Student: The target is dihydrofolate reductase from Ruminococcus: MNLIAAVDGAWHIGLGSRTAYYLPQDLHHFRRLTYGGVVVMGRKTFETLPHPLEGRVNLVLSRCMQPRPDIVLCRELSLLPGMLRSMENRPVWAIGGAEIYRLLLPYCTCAHMTYTERIYPADCTFPTPLPALGWMLESEEPVPDTNGEFQFRVYRNPAPKTLA

The starting nanobody is: ELQLVESGGGLVQAGGSLTVSCAASGRALSLYNNGWSRQAPGKERELVAVITVLDILLYADTVKGRFTISRDNAKNTLYLQMNSLKPEDTAMYYCAAQTAGPKVRIYWGQGTQVTVSG

Structure prediction before any mutation:
């Protein structure tokens, strides 16, 4: 499965109910990569959305959330492999928040990280900087119209676990 | 500035063994996460082995049990010992060194060719 996030120079991901920074090019990048796939998120992240993400299967991992007809509710991680198998091999994306990243990171093969060296006000941080886990930067490209201050990065997990 | 030069590639028969090396200059490899990646013609680059700054060893499932990554700090050289080689191991092998801190930079060598016949 894949992971997608936006982080700053201290690996911050959010402040309150919003991302650490606002970058319109990242919203388009996120949609382009995730459209047609399965997006896996926690309840708090889902509650920040005005609507379920269009054109994607919205899978919410939560023990206590009430069922809704417009989402797939997964109450425990142990159920996730079976649910994903029923989704016709769609690309799978972990989209947050921090607890979902922590839980799923060992099973991700690839992480698409929007990155900047700048440090923003934040109360939420990515669980562990990927280099500290032995992930290797595979590619980076400058985000258009940002004077090189932001990059689209791809990190590779050298030893992904199987989600069983 | 850190520079990486791979060597030791060549032609080897299936079931054989080969060691590739990556000599570093300018900086000590021990300050970095070090890795080996490979790319076969028409395929995407694959990360096959990592040794972290804390000496944690990580391997892709495709090479686990057959390949061994090691680092000689006195020689400032990274090694990949490849045993029980298969035709599907044929690729250009690249050495990498990546900063372990929050600001990430990665340095790549130019690669060494490994060809497994049979």
């Amino acid at each position: 499965m894949n992971l997608i996030a936006a982080v700053d120079g201290a690996w911050h991901i959010g402040l309150g109910s919003r991302t650490a920074y606002y970058l319109p090019q990242d919203l388009h990048h996120f949609r382009r990569l995730t459209y047609g796939g399965v997006v896996v998120m926690g309840r708090k992240t889902f509650e920040t959305l005005p609507h379920p993400l269009e054109g994607r299967v919205n899978l919410v991992l939560s023990r206590c959330m009430q069922p809704r007809p417009d989402i797939v509710l997964c109450r425990e991680l142990s159920l996730l492999p079976g649910m994903l198998r029923s989704m016709e091999n769609r690309p799978v994306w972990a989209i947050g928040g921090a607890e979902i990243y922590r839980l799923l990171l060992p099973y991700c093969t690839c992480a698409h990280m929007t990155y900047t060296e700048r440090i923003y006000p934040a109360d939420c941080t990515f669980p562990t900087p990927l280099p500290a886990l032995g992930w290797m930067l595979e590619s980076e490209e400058p985000v258009p119209d940002t004077n090189g201050e932001f990059q689209f990065r791809v990190y590779r997990n050298p030893a992904p676990k199987t989600l069983a | 500035e850190l520079q990486l030069v791979e060597s030791g590639g060549g032609l080897v028969q299936a079931g054989g063994s080969l060691t590739v090396s990556c000599a570093a200059s300018g900086r000590a490899l021990s300050l970095y996460n070090n890795g080996w990646s490979r790319q076969a013609p028409g395929k995407e680059r694959e990360l096959v082995a990592v040794i972290t700054v804390l000496d944690i060893l990580l391997y892709a499932d495709t090479v686990k049990g057959r390949f061994t990554i090691s680092r000689d700090n006195a020689k400032n050289t990274l090694y990949l010992q490849m045993n029980s080689l298969k035709p599907e191991d044929t690729a250009m092998y690249y050495c990498a060194a990546q900063t372990a801190g929050p600001k990430v930079r990665i340095y790549w060598g130019q690669g060494t060719q490994v060809t497994v016949s049979g």

How does it sit?

Tutor: All structures and outcomes here come from a prediction model and may not match real binding. Numbering is sequential along each chain. The binder's Leu47, Val50 and Leu58 cover the patch around target Met136 and Pro158, while CDR3 lies against target Leu137 and hydrogen-bonds to nearby backbone.

Student: In CDR1, Asn33 hydrogen-bonds to the backbone of target Pro131. Is phenylalanine in its place likely to harm binding?

Tutor: Yes, likely very harmful. No reliable pose emerges, perhaps because the ring cannot supply that bond.

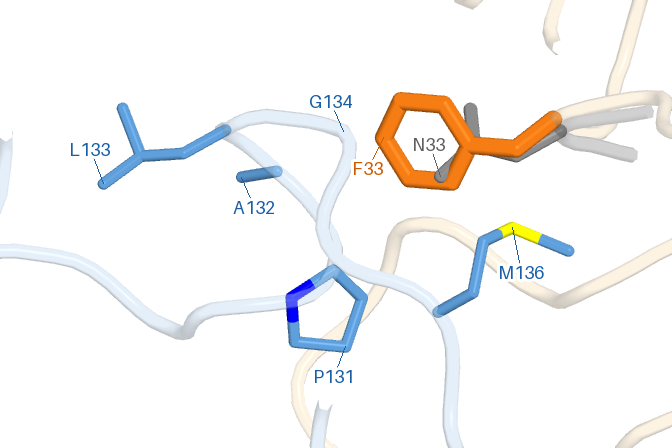
Phenylalanine (orange) in place of Asn33 (gray), with target residues Pro131 to Gly134 and Met136 (blue). Each close-up shows one of several predicted models, with close polar atoms joined by dashes; the text counts only contacts that most of the models share.

Student: In CDR3, Lys103 rests against target Glu117. Could tyrosine in its place weaken the interaction?

Tutor: Yes, it is predicted to weaken it greatly, leaving the placement uncertain. A flexible, positive side chain may suit this acidic neighbour better.

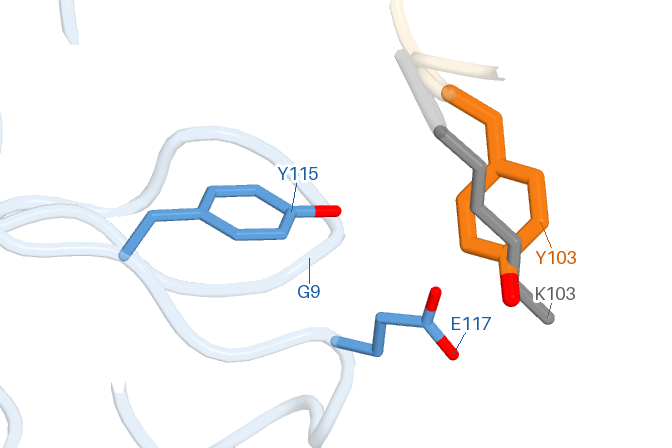
Tyrosine in place of Lys103, with target Gly9, Tyr115 and Glu117.

Student: Ile56 in CDR2 has no lasting target contact. Weaker or stronger with threonine in its place?

Tutor: Stronger, as modelled, and this mutant becomes the template for further mutations. Threonine makes no lasting contact either, so contacts don't explain the gain.

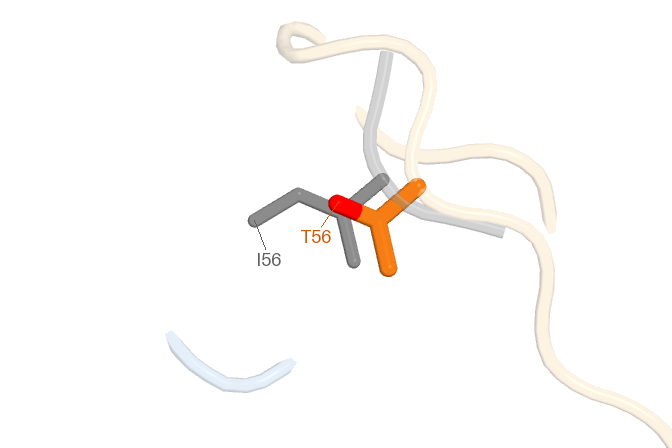
Threonine in place of Ile56.

Student: Gln98 in CDR3 touches target Met136 and hydrogen-bonds to the backbone of Trp135 and Leu137. Is valine in its place likely to be harmful?

Tutor: Yes, severely so in the prediction. No dependable pose remains, plausibly because valine's side chain cannot hydrogen-bond.

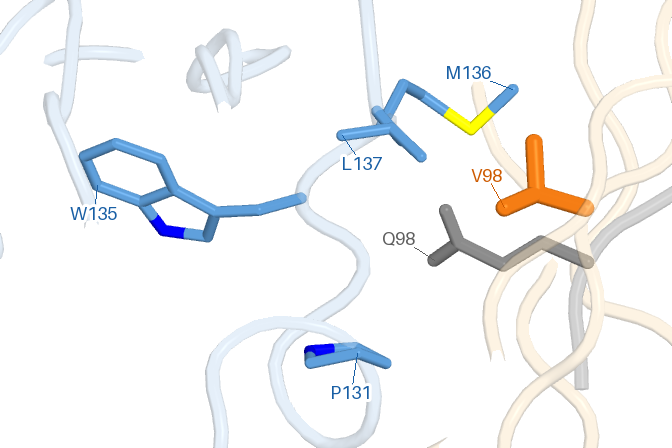
Valine in place of Gln98, with target Pro131, Trp135, Met136 and Leu137.

Student: Could asparagine in place of that same Gln98 weaken the interaction?

Tutor: Unlikely; it should strengthen it, and it joins the template. Asn98 touches target Met136 and Leu137, keeping only the Leu137 backbone bond. Binder Leu58 and Ile106 gain target Gly134 and Glu138 respectively, while Val104 loses target Tyr155. The shorter amide may allow a closer fit.

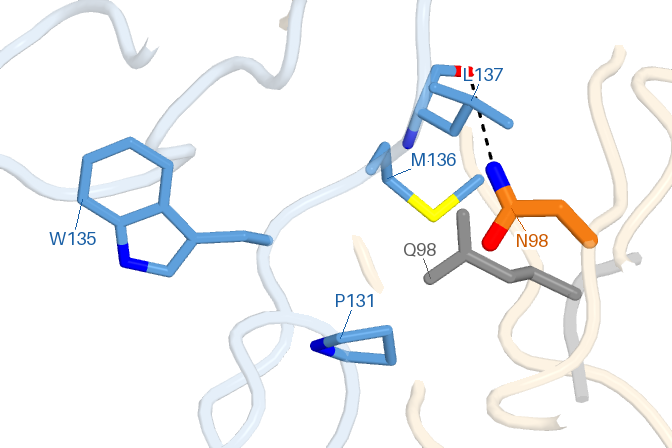
Asparagine in place of Gln98, with target Pro131, Trp135, Met136 and Leu137.

Student: Ala97 in CDR3 only grazes target Met136. Weaker or stronger with tryptophan in its place?

Tutor: Weaker, by prediction. Tryptophan adds no contact, Val104 loses its backbone bond to target Arg153, and Ile106 leaves target Glu138. So large a ring may displace the loop.

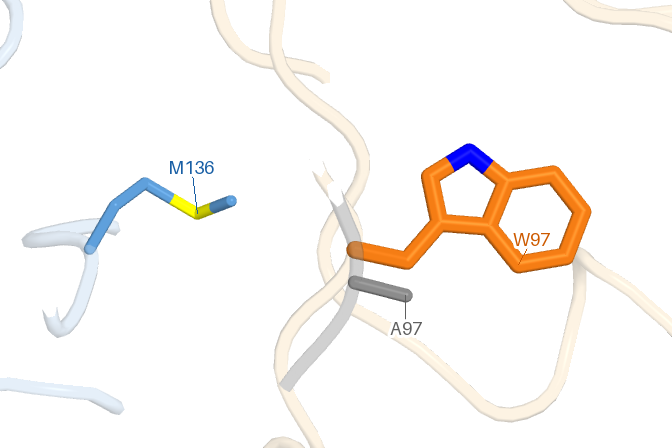
Tryptophan in place of Ala97, with target Met136.

Student: Leu58 in CDR2 lies against target Gly134, Pro158 and Ala159. Is lysine in its place likely to hurt?

Tutor: Yes, likely a great deal. Lysine keeps Pro158 and bonds to the backbone of target Leu133, and binder Lys103 gains a salt bridge with target Glu117. Apparently these cannot repay the lost nonpolar packing.

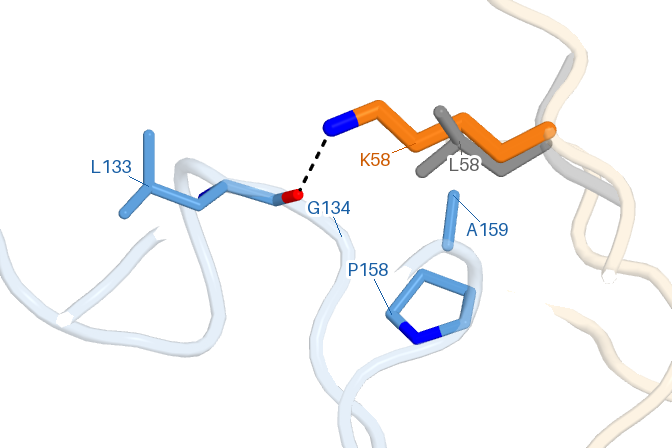
Lysine in place of Leu58, with target Leu133, Gly134, Pro158 and Ala159.

Student: Could methionine in place of Ala97, at the fringe of target Met136, weaken the interaction?

Tutor: Unlikely; it should stay similar. Methionine also just brushes Met136, and the template keeps alanine.

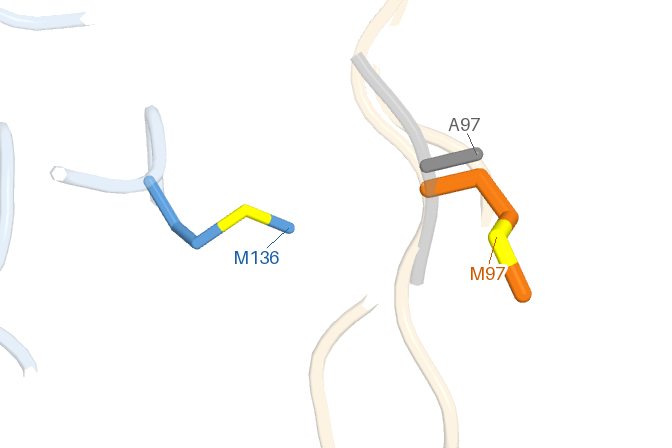
Methionine in place of Ala97, with target Met136.

Student: Ile106 in CDR3 contacts target Leu137 and Glu138. Weaker or stronger with alanine in its place?

Tutor: Stronger, in the model, so the template takes it. Alanine retains only Leu137, and binder Leu58 loses target Gly134. Fewer contacts don't explain a gain, though a small residue may seat more easily against this strand.

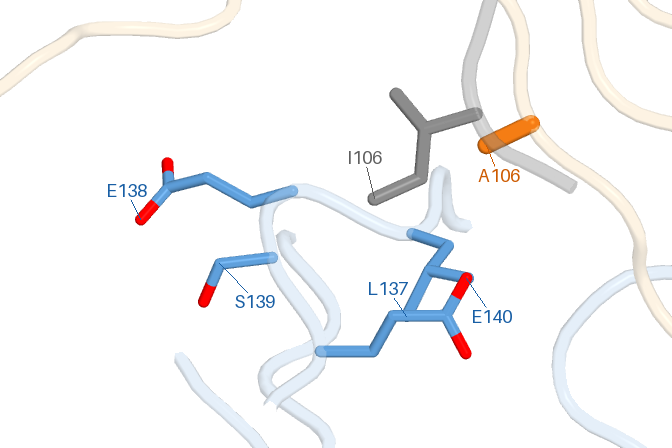
Alanine in place of Ile106, with target Leu137, Glu138, Ser139 and Glu140.

Student: Asn34 in CDR1 scarcely reaches target Met136. Is tyrosine in its place likely to be harmful?

Tutor: No, likely neutral. Tyrosine stays just as peripheral, and the template is unchanged.

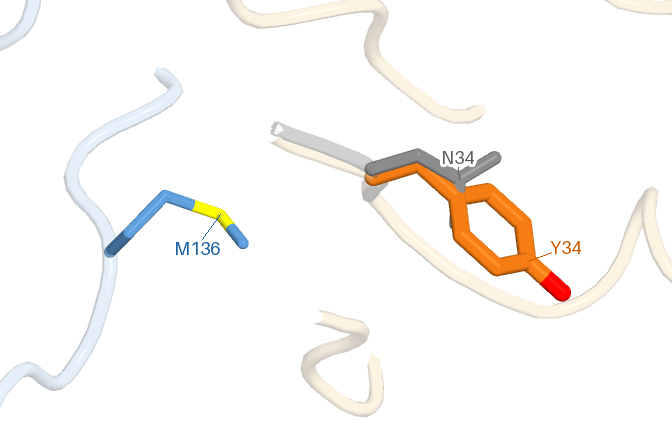
Tyrosine in place of Asn34, with target Met136.

Student: In this template, CDR3's Val104 touches target Pro131, Leu137 and, once again, Tyr155, and its backbone bonds to Arg153. Could tryptophan in its place weaken the interaction?

Tutor: Yes, it likely weakens it sharply. Tryptophan leans on Leu137 and Arg153 without the other contacts, and binder Pro102 switches its backbone bond from target Trp11 to Tyr115. The ring seems too big for valine's niche.

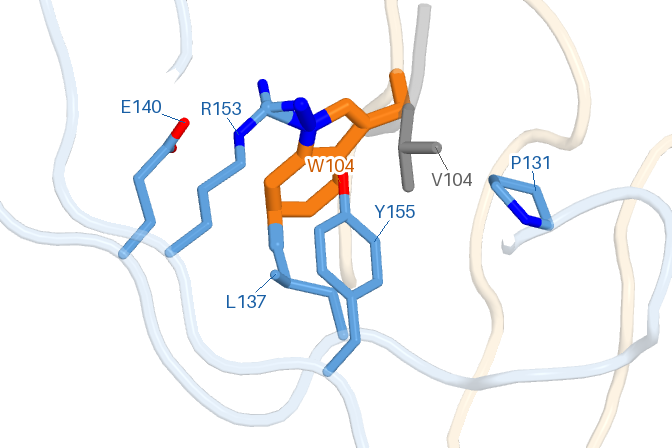
Tryptophan in place of Val104, with target Pro131, Leu137, Arg153 and Tyr155.

Student: Thr99 in CDR3 hardly meets target Pro131. Weaker or stronger with glycine in its place?

Tutor: Weaker is the prediction. The contacts are unchanged and offer no explanation, but glycine may loosen the loop.

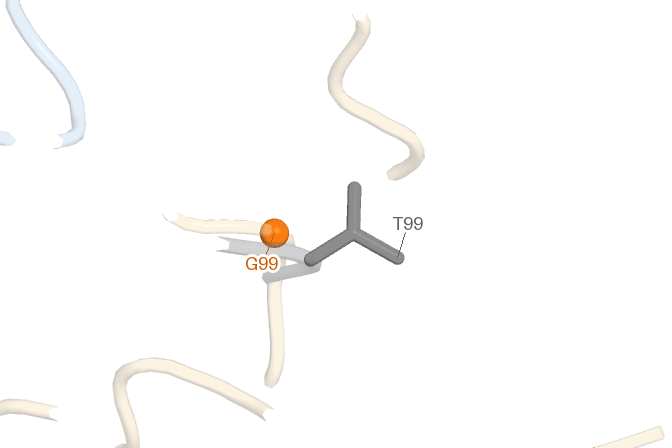
Glycine in place of Thr99.

Student: Ala96 in CDR3 skims target Met136. Is tyrosine in its place likely to be harmful?

Tutor: Yes, likely very harmful. The binder has no convincing placement, possibly because the loop's base lacks room for a ring.

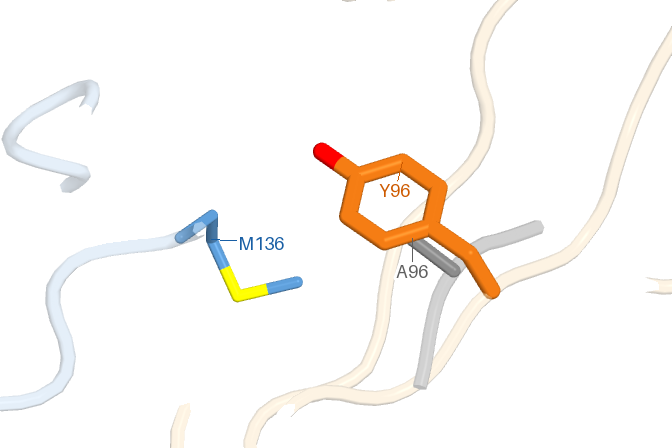
Tyrosine in place of Ala96, with target Met136.

Student: Could leucine in place of Ala97, with its faint touch on target Met136, weaken the interaction?

Tutor: Unlikely; predicted binding stays similar, and alanine remains. Leucine's contact is equally faint. This position seems to tolerate moderate bulk without profiting from it.

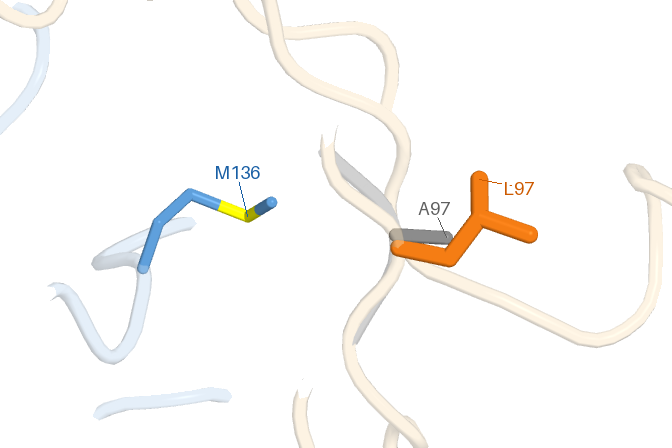
Leucine in place of Ala97, with target Met136.

Student: Ala106 sits against target Leu137. Weaker or stronger with threonine in its place?

Tutor: Much weaker, as computed. Threonine bonds to Leu137's backbone and binder Lys103 touches target Glu117, but Val104 loses target Pro131, Trp108 loses target Glu138, and Pro102 trades target Trp11 for Tyr115. Branched like isoleucine but also polar, threonine may pull the loop out of position.

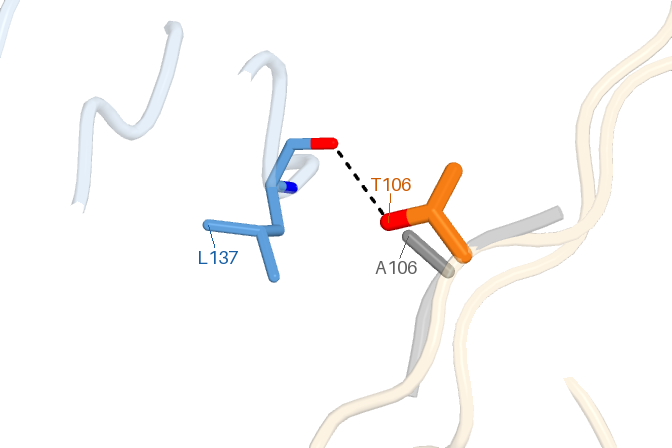
Threonine in place of Ala106, with target Leu137.

Student: Leu58 now touches target Pro158 and Ala159. Is isoleucine in its place likely to be harmful?

Tutor: No, likely neutral, and leucine stays. Isoleucine holds only Pro158, and binder Val50 loses target Met136. Staying hydrophobic may be why it fares better than lysine.

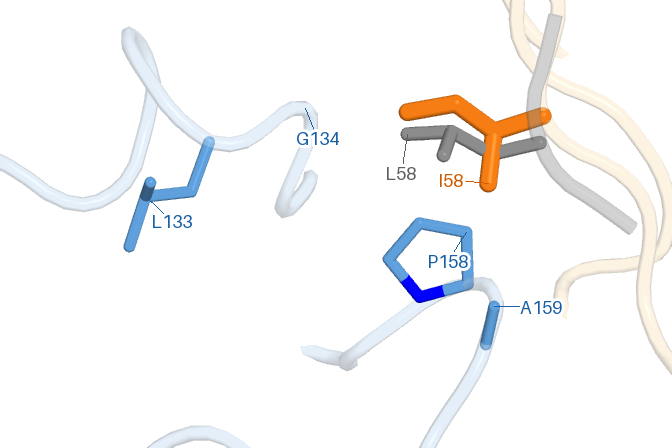
Isoleucine in place of Leu58, with target Leu133, Gly134, Pro158 and Ala159.

Student: Which design is best overall?

Tutor: The template carrying Thr56, Asn98 and Ala106, which has a confidently modelled interface and is predicted to be far better than the start: ELQLVESGGGLVQAGGSLTVSCAASGRALSLYNNGWSRQAPGKERELVAVITVLDTLLYADTVKGRFTISRDNAKNTLYLQMNSLKPEDTAMYYCAANTAGPKVRAYWGQGTQVTVSG

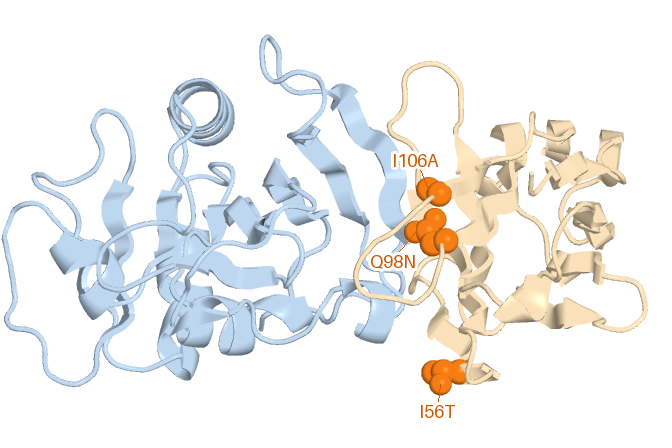
The final complex, with the target pale blue, the binder pale orange and the mutated side chains as orange spheres.

Student: What does this target want from a binder?

Tutor: The predictions favor nonpolar cover for target Met136 and Pro158 from the binder's Leu47, Val50 and Leu58, with isoleucine also acceptable at 58. Against target Leu137 they favor compact Val104 and small Ala106, while framework Arg45 and Trp108 rest on target Glu138.

They also favor amides at binder positions 33 and 98 that reach the target's backbone, with asparagine ahead of glutamine at 98. The backbones of binder Ala60 and Pro102 add bonds to target Pro158 and Trp11. Away from the interface, threonine is preferred to isoleucine at 56.

They disfavor the aromatic rings tried at 33, 96, 97, 103 and 104, along with lysine at 58, valine at 98, glycine at 99 and threonine at 106. In these models, a new hydrogen bond is a poor trade when it costs established nonpolar packing.